# Design review: a minibinder against an HTH asnC-type protein

The target, an HTH asnC-type domain-containing protein from Pseudomonadota: MDRFDIALLEALQSDSRRSMNELGEQIGLSSSACHRRIRALEDAGMIEGYAARLDPAALGLTLQAFVEISLTSQSREAMERFESAVAGFPEILECHLMAGQADYLLRVAAADLKGFDAVHRDCLARLPGVSAIRTSFAIRRIRDWRGYRLRDLPI

The starting minibinder, 65 residues long: MSKITFELKAKNGEPVEIDIDLENEAFSISMEGMEDEEGRKEYSEIFKKARELYEKELEEYLKSQ

Structure prediction before any mutation:
């Protein structure tokens, strides 16, 4: 991966709707060279895809909650059962297996605290094998996801 | 006082902890004993009560500022 590939990735992380001509002018490549390099980055799996970033406030989803889950059992079977159920609830925006006191950390969005009652009833309370839940509400989002820093990559 | 901890007991005897940080307008709740249907149902009721408590405490705190 060379300096042109990095410049393309930086531009695409910022705005993926630019034309190949616009990208080429910015980076110092022909339109066809941009297209070939982007295709190669996609084929290599460096680019996972393209999606719009949505504003939660504009959608009325102003409450973010981080939910720590502890399971009754940390057996492979119990974890697979829990993780399979998580995949079925679109209310769960992210789920990570954690090192430490809790087994999982979930991220959930809702309109407000009253709206979270429904997420709890219809999603969180239905998750299998749960022994304990700790829910913390994010007060303010200080920094949005802005992409990876591409300078000084280990690859 | 901007940080408050409330400790409750669920009907199944398990502890419930509610942490309130009024200065940061933050709230958290933790409960054990979620293994059975009765515990899960009670958690939803306790969450509602905790939310109402938090909203009350926050209103009083903001008035005092």
């Amino acid at each position: 991966m060379d300096r042109f590939d990095i410049a393309l990735l930086e531009a695409l992380q910022s705005d993926s709707r630019r034309s190949m001509n616009e990208l080429g002018e910015q980076i110092g490549l022909s339109s066809s060279a941009c297209h070939r390099r982007i295709r190669a980055l996609e084929d290599a799996g460096m680019i996972e895809g393209y999606a719009a970033r949505l504003d939660p406030a504009a959608l009325g989803l102003t409450l973010q909650a981080f939910v720590e889950i502890s399971l009754t059992s940390q057996s492979r079977e119990a974890m697979e059962r829990f993780e399979s159920a998580v995949a079925g609830f679109p209310e769960i925006l992210e789920c990570h297996l954690m090192a430490g006191q809790a087994d999982y950390l979930l991220r959930v969005a809702a309109a407000d605290l009253k709206g979270f009652d429904a997420v709890h009833r219809d999603c969180l309370a239905r998750l299998p094998g749960v022994s304990a839940i700790r829910t913390s509400f994010a007060i303010r989002r200080i920094r949005d996801w802005r992409g990876y820093r591409l300078r000084d990559l280990p690859i | 006082m901007s940080k408050i901890t409330f400790e409750l007991k669920a009907k199944n005897g398990e502890p419930v902890e509610i942490d309130i940080d009024l200065e940061n307008e933050a709230f958290s709740i933790s409960m054990e004993g979620m293994e059975d249907e009765e515990g899960r149902k009670e958690y939803s009721e306790i969450f509602k009560k905790a939310r109402e408590l938090y909203e009350k405490e926050l209103e009083e705190y903001l008035k005092s500022q």

The site centres on a target strand running from Ser131 to Phe137, with Thr72, Leu127, Val130 and Ile139 in nearby loops. Beside it, a helical surface mixes nonpolar residues such as Leu113, Phe116 and Ala125 with the polar Lys114, Asp117, His120 and Arg121. Nothing here is measured; every structure and outcome is a prediction.

Replacements are always in the binder. Each design is built on, and compared with, the current lead, initially the starting sequence.

## The binder's third strand and helix

The first design, F27V+R51K, changes Phe27 in the third strand and Arg51 in the helix. Neither has assignable contacts, because the starting binder cannot be placed reliably on the target. The pair is predicted to weaken binding. Placement remains uncertain, so no contact explains the result.

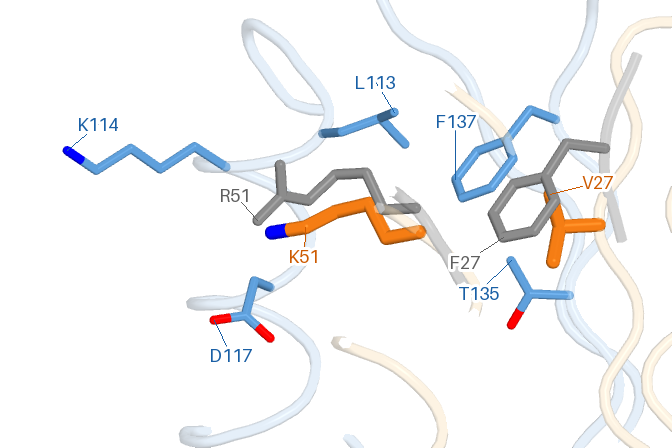
R51K and F27V near target Leu113, Asp117 and Phe137, with old side chains in gray, new ones in orange and target residues in blue. Here and below, any dashes link polar atoms that lie close in one sampled model; the text goes by what most predictions agree on, which may be fewer bonds.

A26F+E35L puts larger or more hydrophobic groups at strand residue Ala26 and loop residue Glu35, both without known partners. Predicted binding is about the same, and the replacements are not kept. The added nonpolar surface still leaves the binder without a definite position.

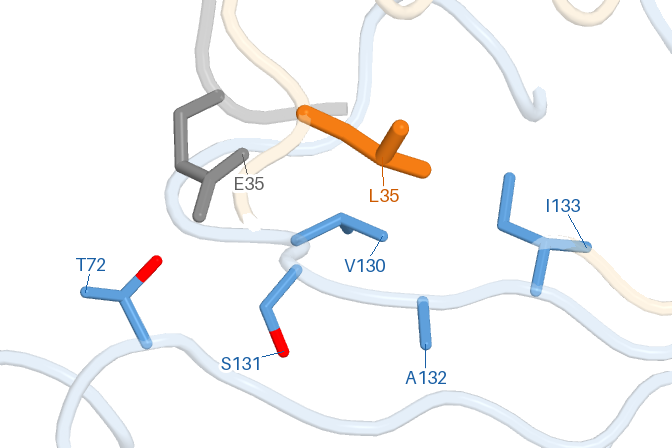
E35L beside target Thr72 and Val130 through Ile133.

With F27N+K48N, asparagine replaces both Phe27 and the helix residue Lys48, whose contacts are likewise undefined. This design is predicted to bind worse, and its docking is unresolved. Both designs lacking Phe27 have lost ground, which suggests a role for the ring, although neither changes it alone.

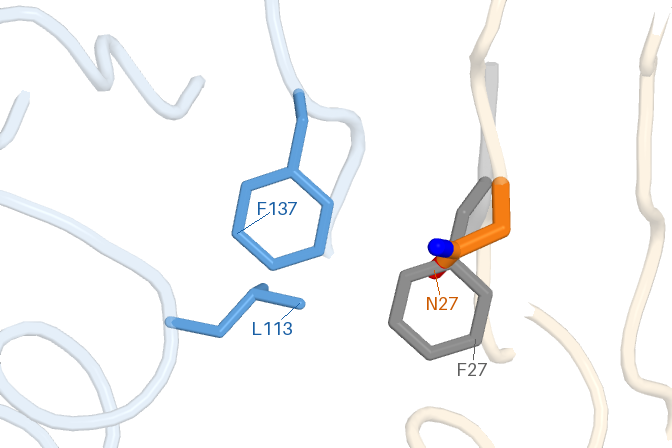
F27N with target Leu113 and Phe137.

I29D+S30Q+R51W alters Ile29 and Ser30 in the strand and Arg51 in the helix, again with no established contacts. The combination is expected to reduce affinity. No dependable complex emerges; aspartate's poor fit to strands may contribute, but its effect cannot be separated from the others.

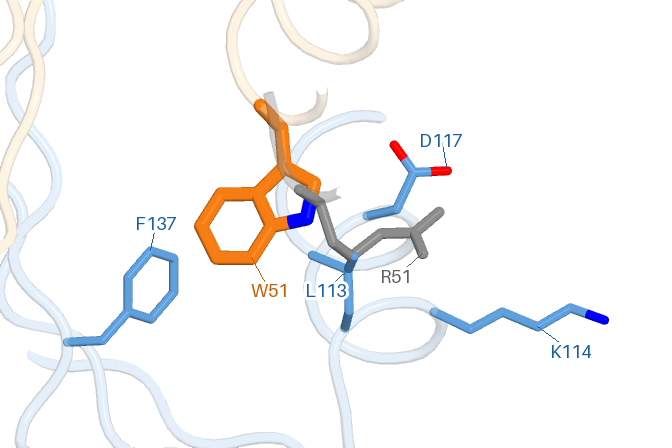
R51W among target Leu113, Lys114, Asp117 and Phe137.

## The loops flanking the third strand

N24L replaces Asn24, a loop residue just before the third strand with no identifiable partner. It is predicted to strengthen binding and becomes the current lead. The binder now takes a defined position, with Leu24 resting against target Ile139. Leucine probably offers this hydrophobic side chain a better neighbour than a polar amide does.

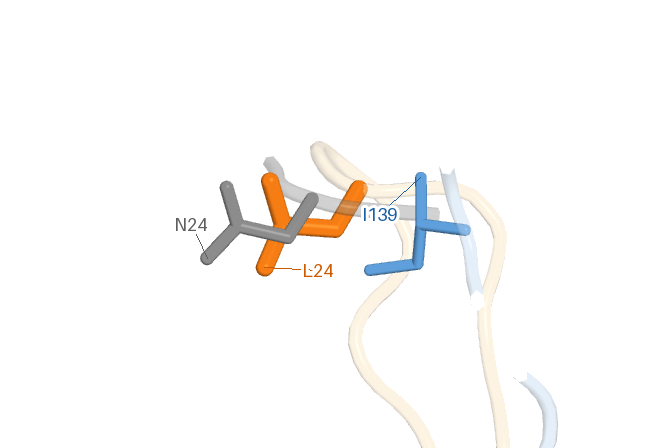
N24L next to target Ile139.

Next comes S30E+E32K+M34L. In the current lead, Ser30 touches and hydrogen-bonds to target Arg134, and Glu32 lies against target Ala132. Met34 covers target Val130 through Ile133 and makes a backbone hydrogen bond with Ser131. The replacements are predicted to stabilize the complex, and all three are carried forward. Glu30 forms a salt bridge with Arg134, while Lys32 and Leu34 preserve their predecessors' contacts. The charge pairing is a plausible source of the gain, though it is not tested alone.

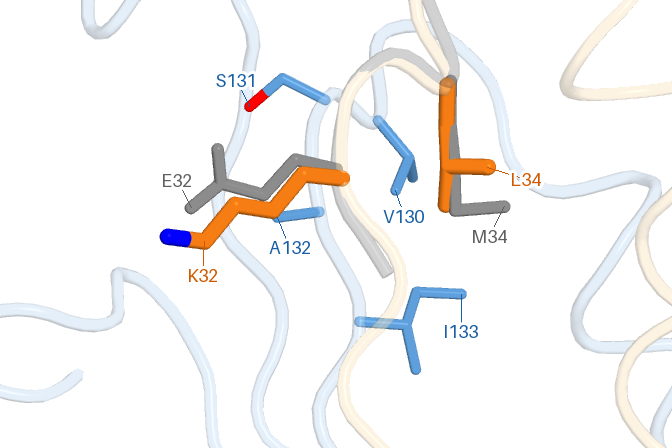
M34L and E32K along target Val130, Ser131, Ala132 and Ile133.

A26R+E35Y acts at both ends of the strand: Ala26 touches target Ile139, and the backbone of Glu35 bonds to that of target Val130. Binding is predicted to weaken greatly, and the binder no longer has a reliable position. A long, charged arginine may suit the Ile139 surface poorly, but Tyr35 could also be responsible.

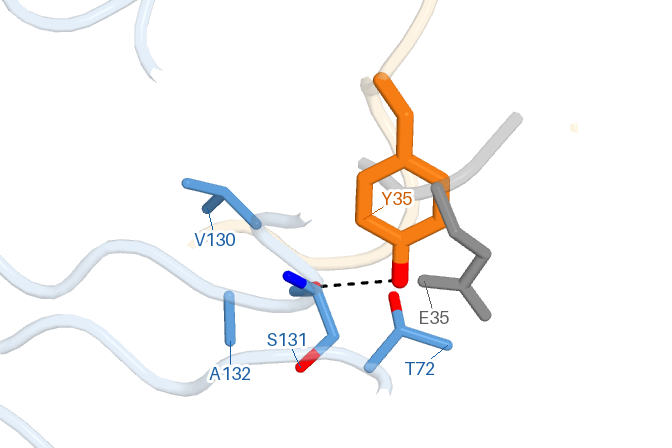
E35Y near target Thr72, Val130, Ser131 and Ala132.

## The paired strands and the adjoining helical face

In A26F+M31L+Y54M, the outgoing Ala26 meets target Ile139, Met31 pairs through its backbone with target Ile133, and Tyr54 in the helix leans on target Leu113. The design is predicted to bind far worse. Its placement is uncertain, so crowding at position 26 and loss of the aromatic contact at 54 are only possible explanations. The earlier neutral design containing A26F had no defined interface to lose.

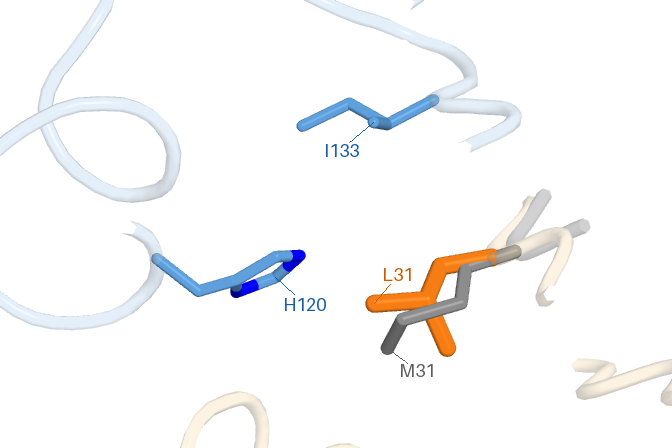
M31L with target His120 and Ile133.

A26G+F27M+M31P changes the same Ala26 and Met31, along with Phe27, which contacts target Leu113 and Phe137. Together they are predicted to destabilize the complex severely, leaving no clear binding arrangement. The strand itself may suffer: glycine adds flexibility, and proline lacks the amide hydrogen used in strand pairing. Removing the Phe27 ring could add to the cost.

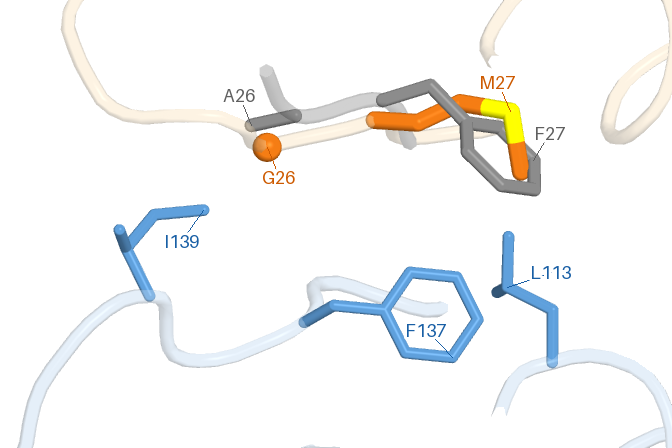
F27M and A26G facing target Leu113, Phe137 and Ile139.

M31Q+S44V combines another replacement of Met31, the backbone partner of target Ile133, with one at helix residue Ser44, which touches target Arg121 and hydrogen-bonds to its backbone. The pair is expected to enhance affinity and gives the new lead. Gln31 keeps the backbone pairing, and Val44 stays against Arg121 without the hydrogen bond; elsewhere, Lys32 loses contact with target Ala132. Valine may fit the aliphatic part of the arginine better than serine, although Gln31 could equally contribute.

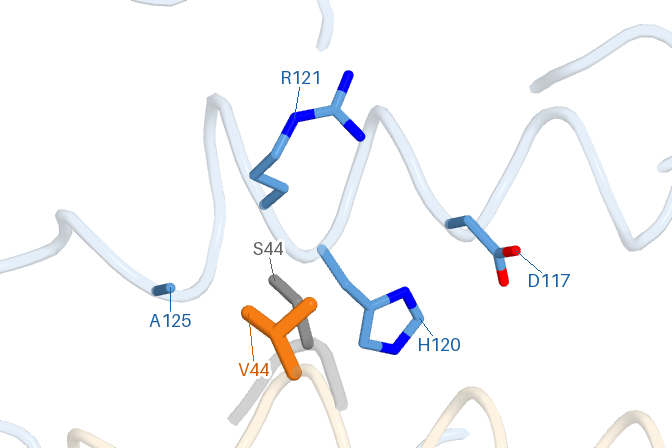
S44V among target Asp117, His120, Arg121 and Ala125.

E30Q+L34I+E55D follows. In the current lead, Glu30 rests on target Arg134, Leu34 spans target Val130 through Ile133, and Glu55 only grazes target Leu113. The design is predicted to bind much worse. Gln30 hydrogen-bonds to Arg134 and Lys32 regains target Ala132, but Ile34 loses both Ala132 and the backbone bond to target Ser131. The backbone bond from Glu35 to target Val130 also disappears, and Asp55 has no lasting contact. Isoleucine branches close to the backbone and may distort this loop, though losing the charge at position 30 may matter too.

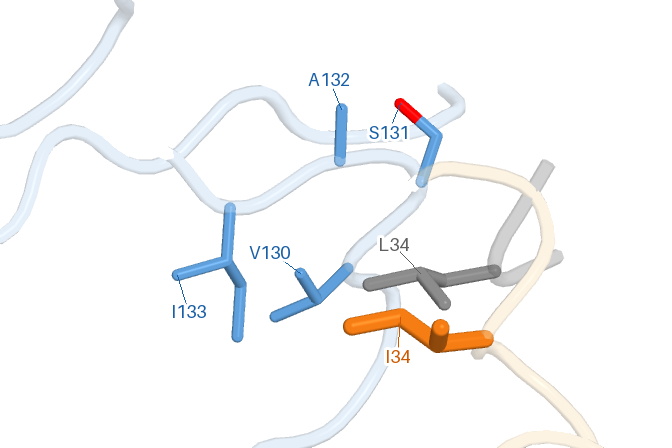
L34I against target Val130, Ser131, Ala132 and Ile133.

## The strand opposite Thr135 to Ile139, and the sheet behind it

I29V shortens Ile29, whose backbone hydrogen-bonds to that of target Thr135. Expected affinity is essentially unchanged, and the current lead stays. Val29 keeps the bond, as is reasonable for another strand-favoring residue at a main-chain contact.

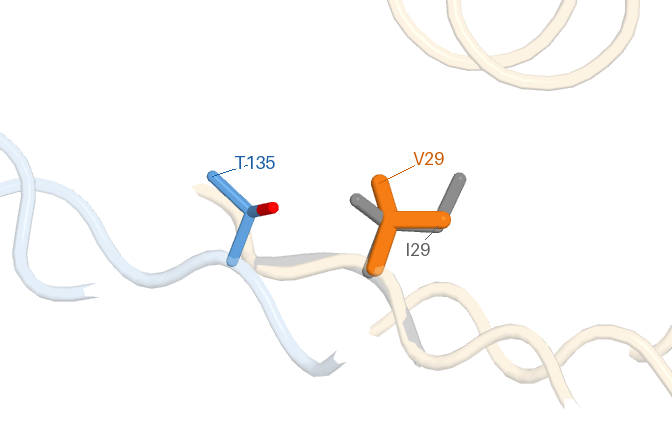
I29V opposite target Thr135.

L8F+A26T replaces Leu8, a first-strand residue with no persistent target contact, and Ala26, beside target Ile139. This pair is predicted to strengthen binding, and both replacements join the lead. Thr26 still touches Ile139, and Phe8 makes no regular contact. Threonine is compact and favors strands, so it may fit where arginine, phenylalanine and glycine, each tried in combination, brought no gain. Phe8 might instead help through the binder's own fold.

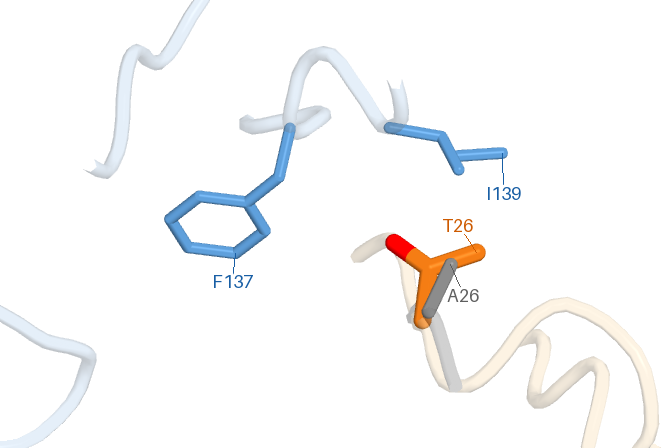
A26T beside target Phe137 and Ile139.

I29V is now made on this updated lead, where Ile29 still pairs with target Thr135. Here it is predicted to weaken binding. The backbone bond survives, so the contacts do not explain the difference. The smaller side chain may matter more alongside Phe8 and Thr26, or the predictions may simply vary.

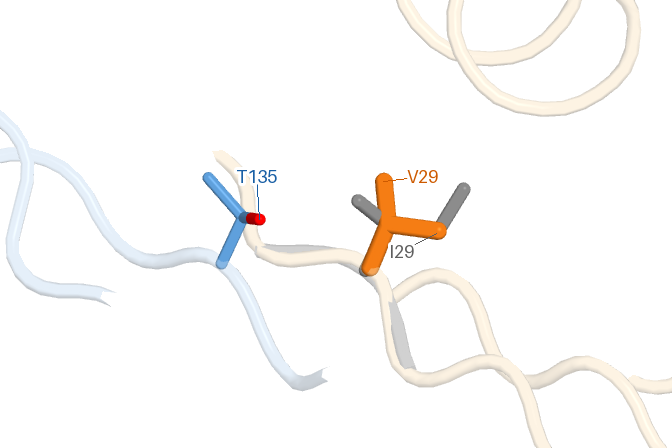
The I29V replacement with target Thr135.

E14G+I29V couples the same change opposite target Thr135 with one at Glu14, a second-strand residue that does not consistently reach the target. Predicted binding is about level with the current lead, and neither replacement is kept. Val29 retains its backbone bond and Gly14 gains no partner. Binder Glu35 loses its contacts with target Val130 and Ser131, and binder Tyr43 parts from target Ala125, without an evident penalty. Lost contacts alone are therefore an imperfect guide.

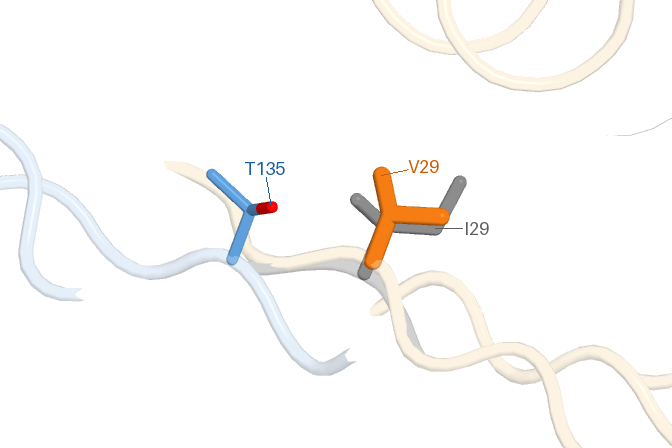
I29V shown beside target Thr135.

N12E introduces a negative charge at Asn12, a loop residue with no stable target contact. It is expected to reduce affinity and is dropped. Glu12 has no such contact either, so the interface offers no explanation; asparagine may better suit the shape of the loop.

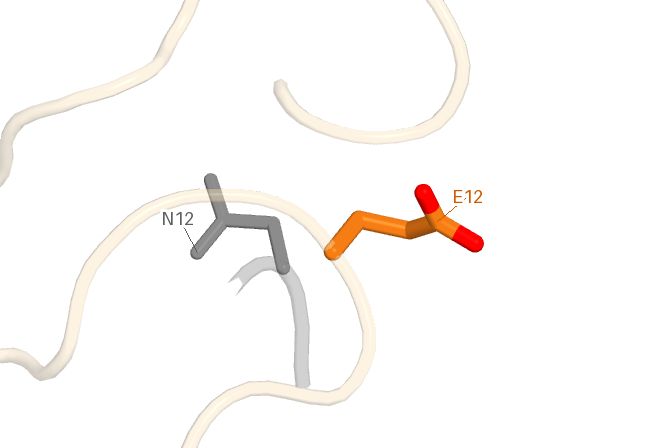
N12E, with no target residue close enough to be drawn.

## The assembled interface

The best design overall is the lead produced by L8F+A26T. It carries L8F+N24L+A26T+S30E+M31Q+E32K+M34L+S44V, has a confidently modelled interface, and is predicted to bind far better than the start.

Its sequence: MSKITFEFKAKNGEPVEIDIDLELETFSIEQKGLEDEEGRKEYVEIFKKARELYEKELEEYLKSQ

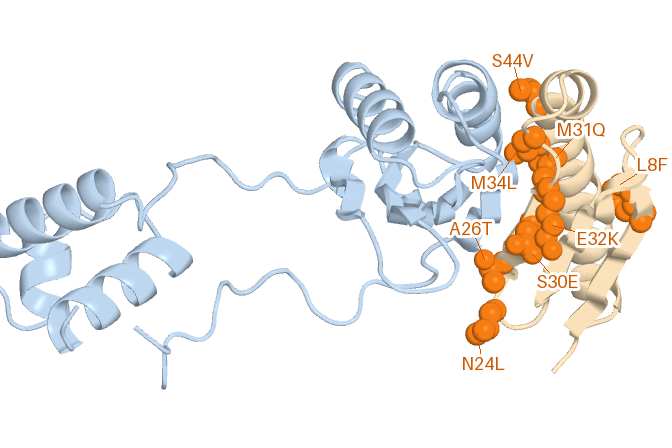
The whole final complex, with the target in pale blue, the binder in pale orange and side chains that differ from the start as orange spheres.

The predictions favor a binder that pairs with the target strand. Binder Ile29 and Gln31 make backbone bonds to target Thr135 and Ile133, and the Gly33 to Glu35 loop continues the pairing onto target Ser131 and Val130. Along this edge, the favored side chains are leucine at 24 and a compact residue such as threonine at 26 against target Ile139, with leucine at 34. Acidic residues at binder positions 17 and 30 complement target Arg134. Of the retained replacements, only N24L has its predicted benefit isolated.

On the helical face, the model places binder Phe27 and Tyr54 against target Leu113, binder Phe47 against target Phe116, His120 and Phe137, and binder Tyr43 against target His120, Ala125 and Ile133. Around these aromatic residues, Val44 meets target Arg121, Arg51 forms a salt bridge with target Asp117, and Arg40 bonds to the target backbone at Ala125 and Leu127. Positions 40, 43 and 47 are never varied, so their importance is inferred from the structure alone.

The predictions disfavor designs that remove Phe27 or Arg51, put proline, glycine or aspartate in the third strand, place a bulky residue at 26 in the docked binder, or use isoleucine at 34, although all these warnings come from combined replacements. Valine at 29 offers no predicted gain, and the result for Glu12 suggests that positions outside the interface also need care.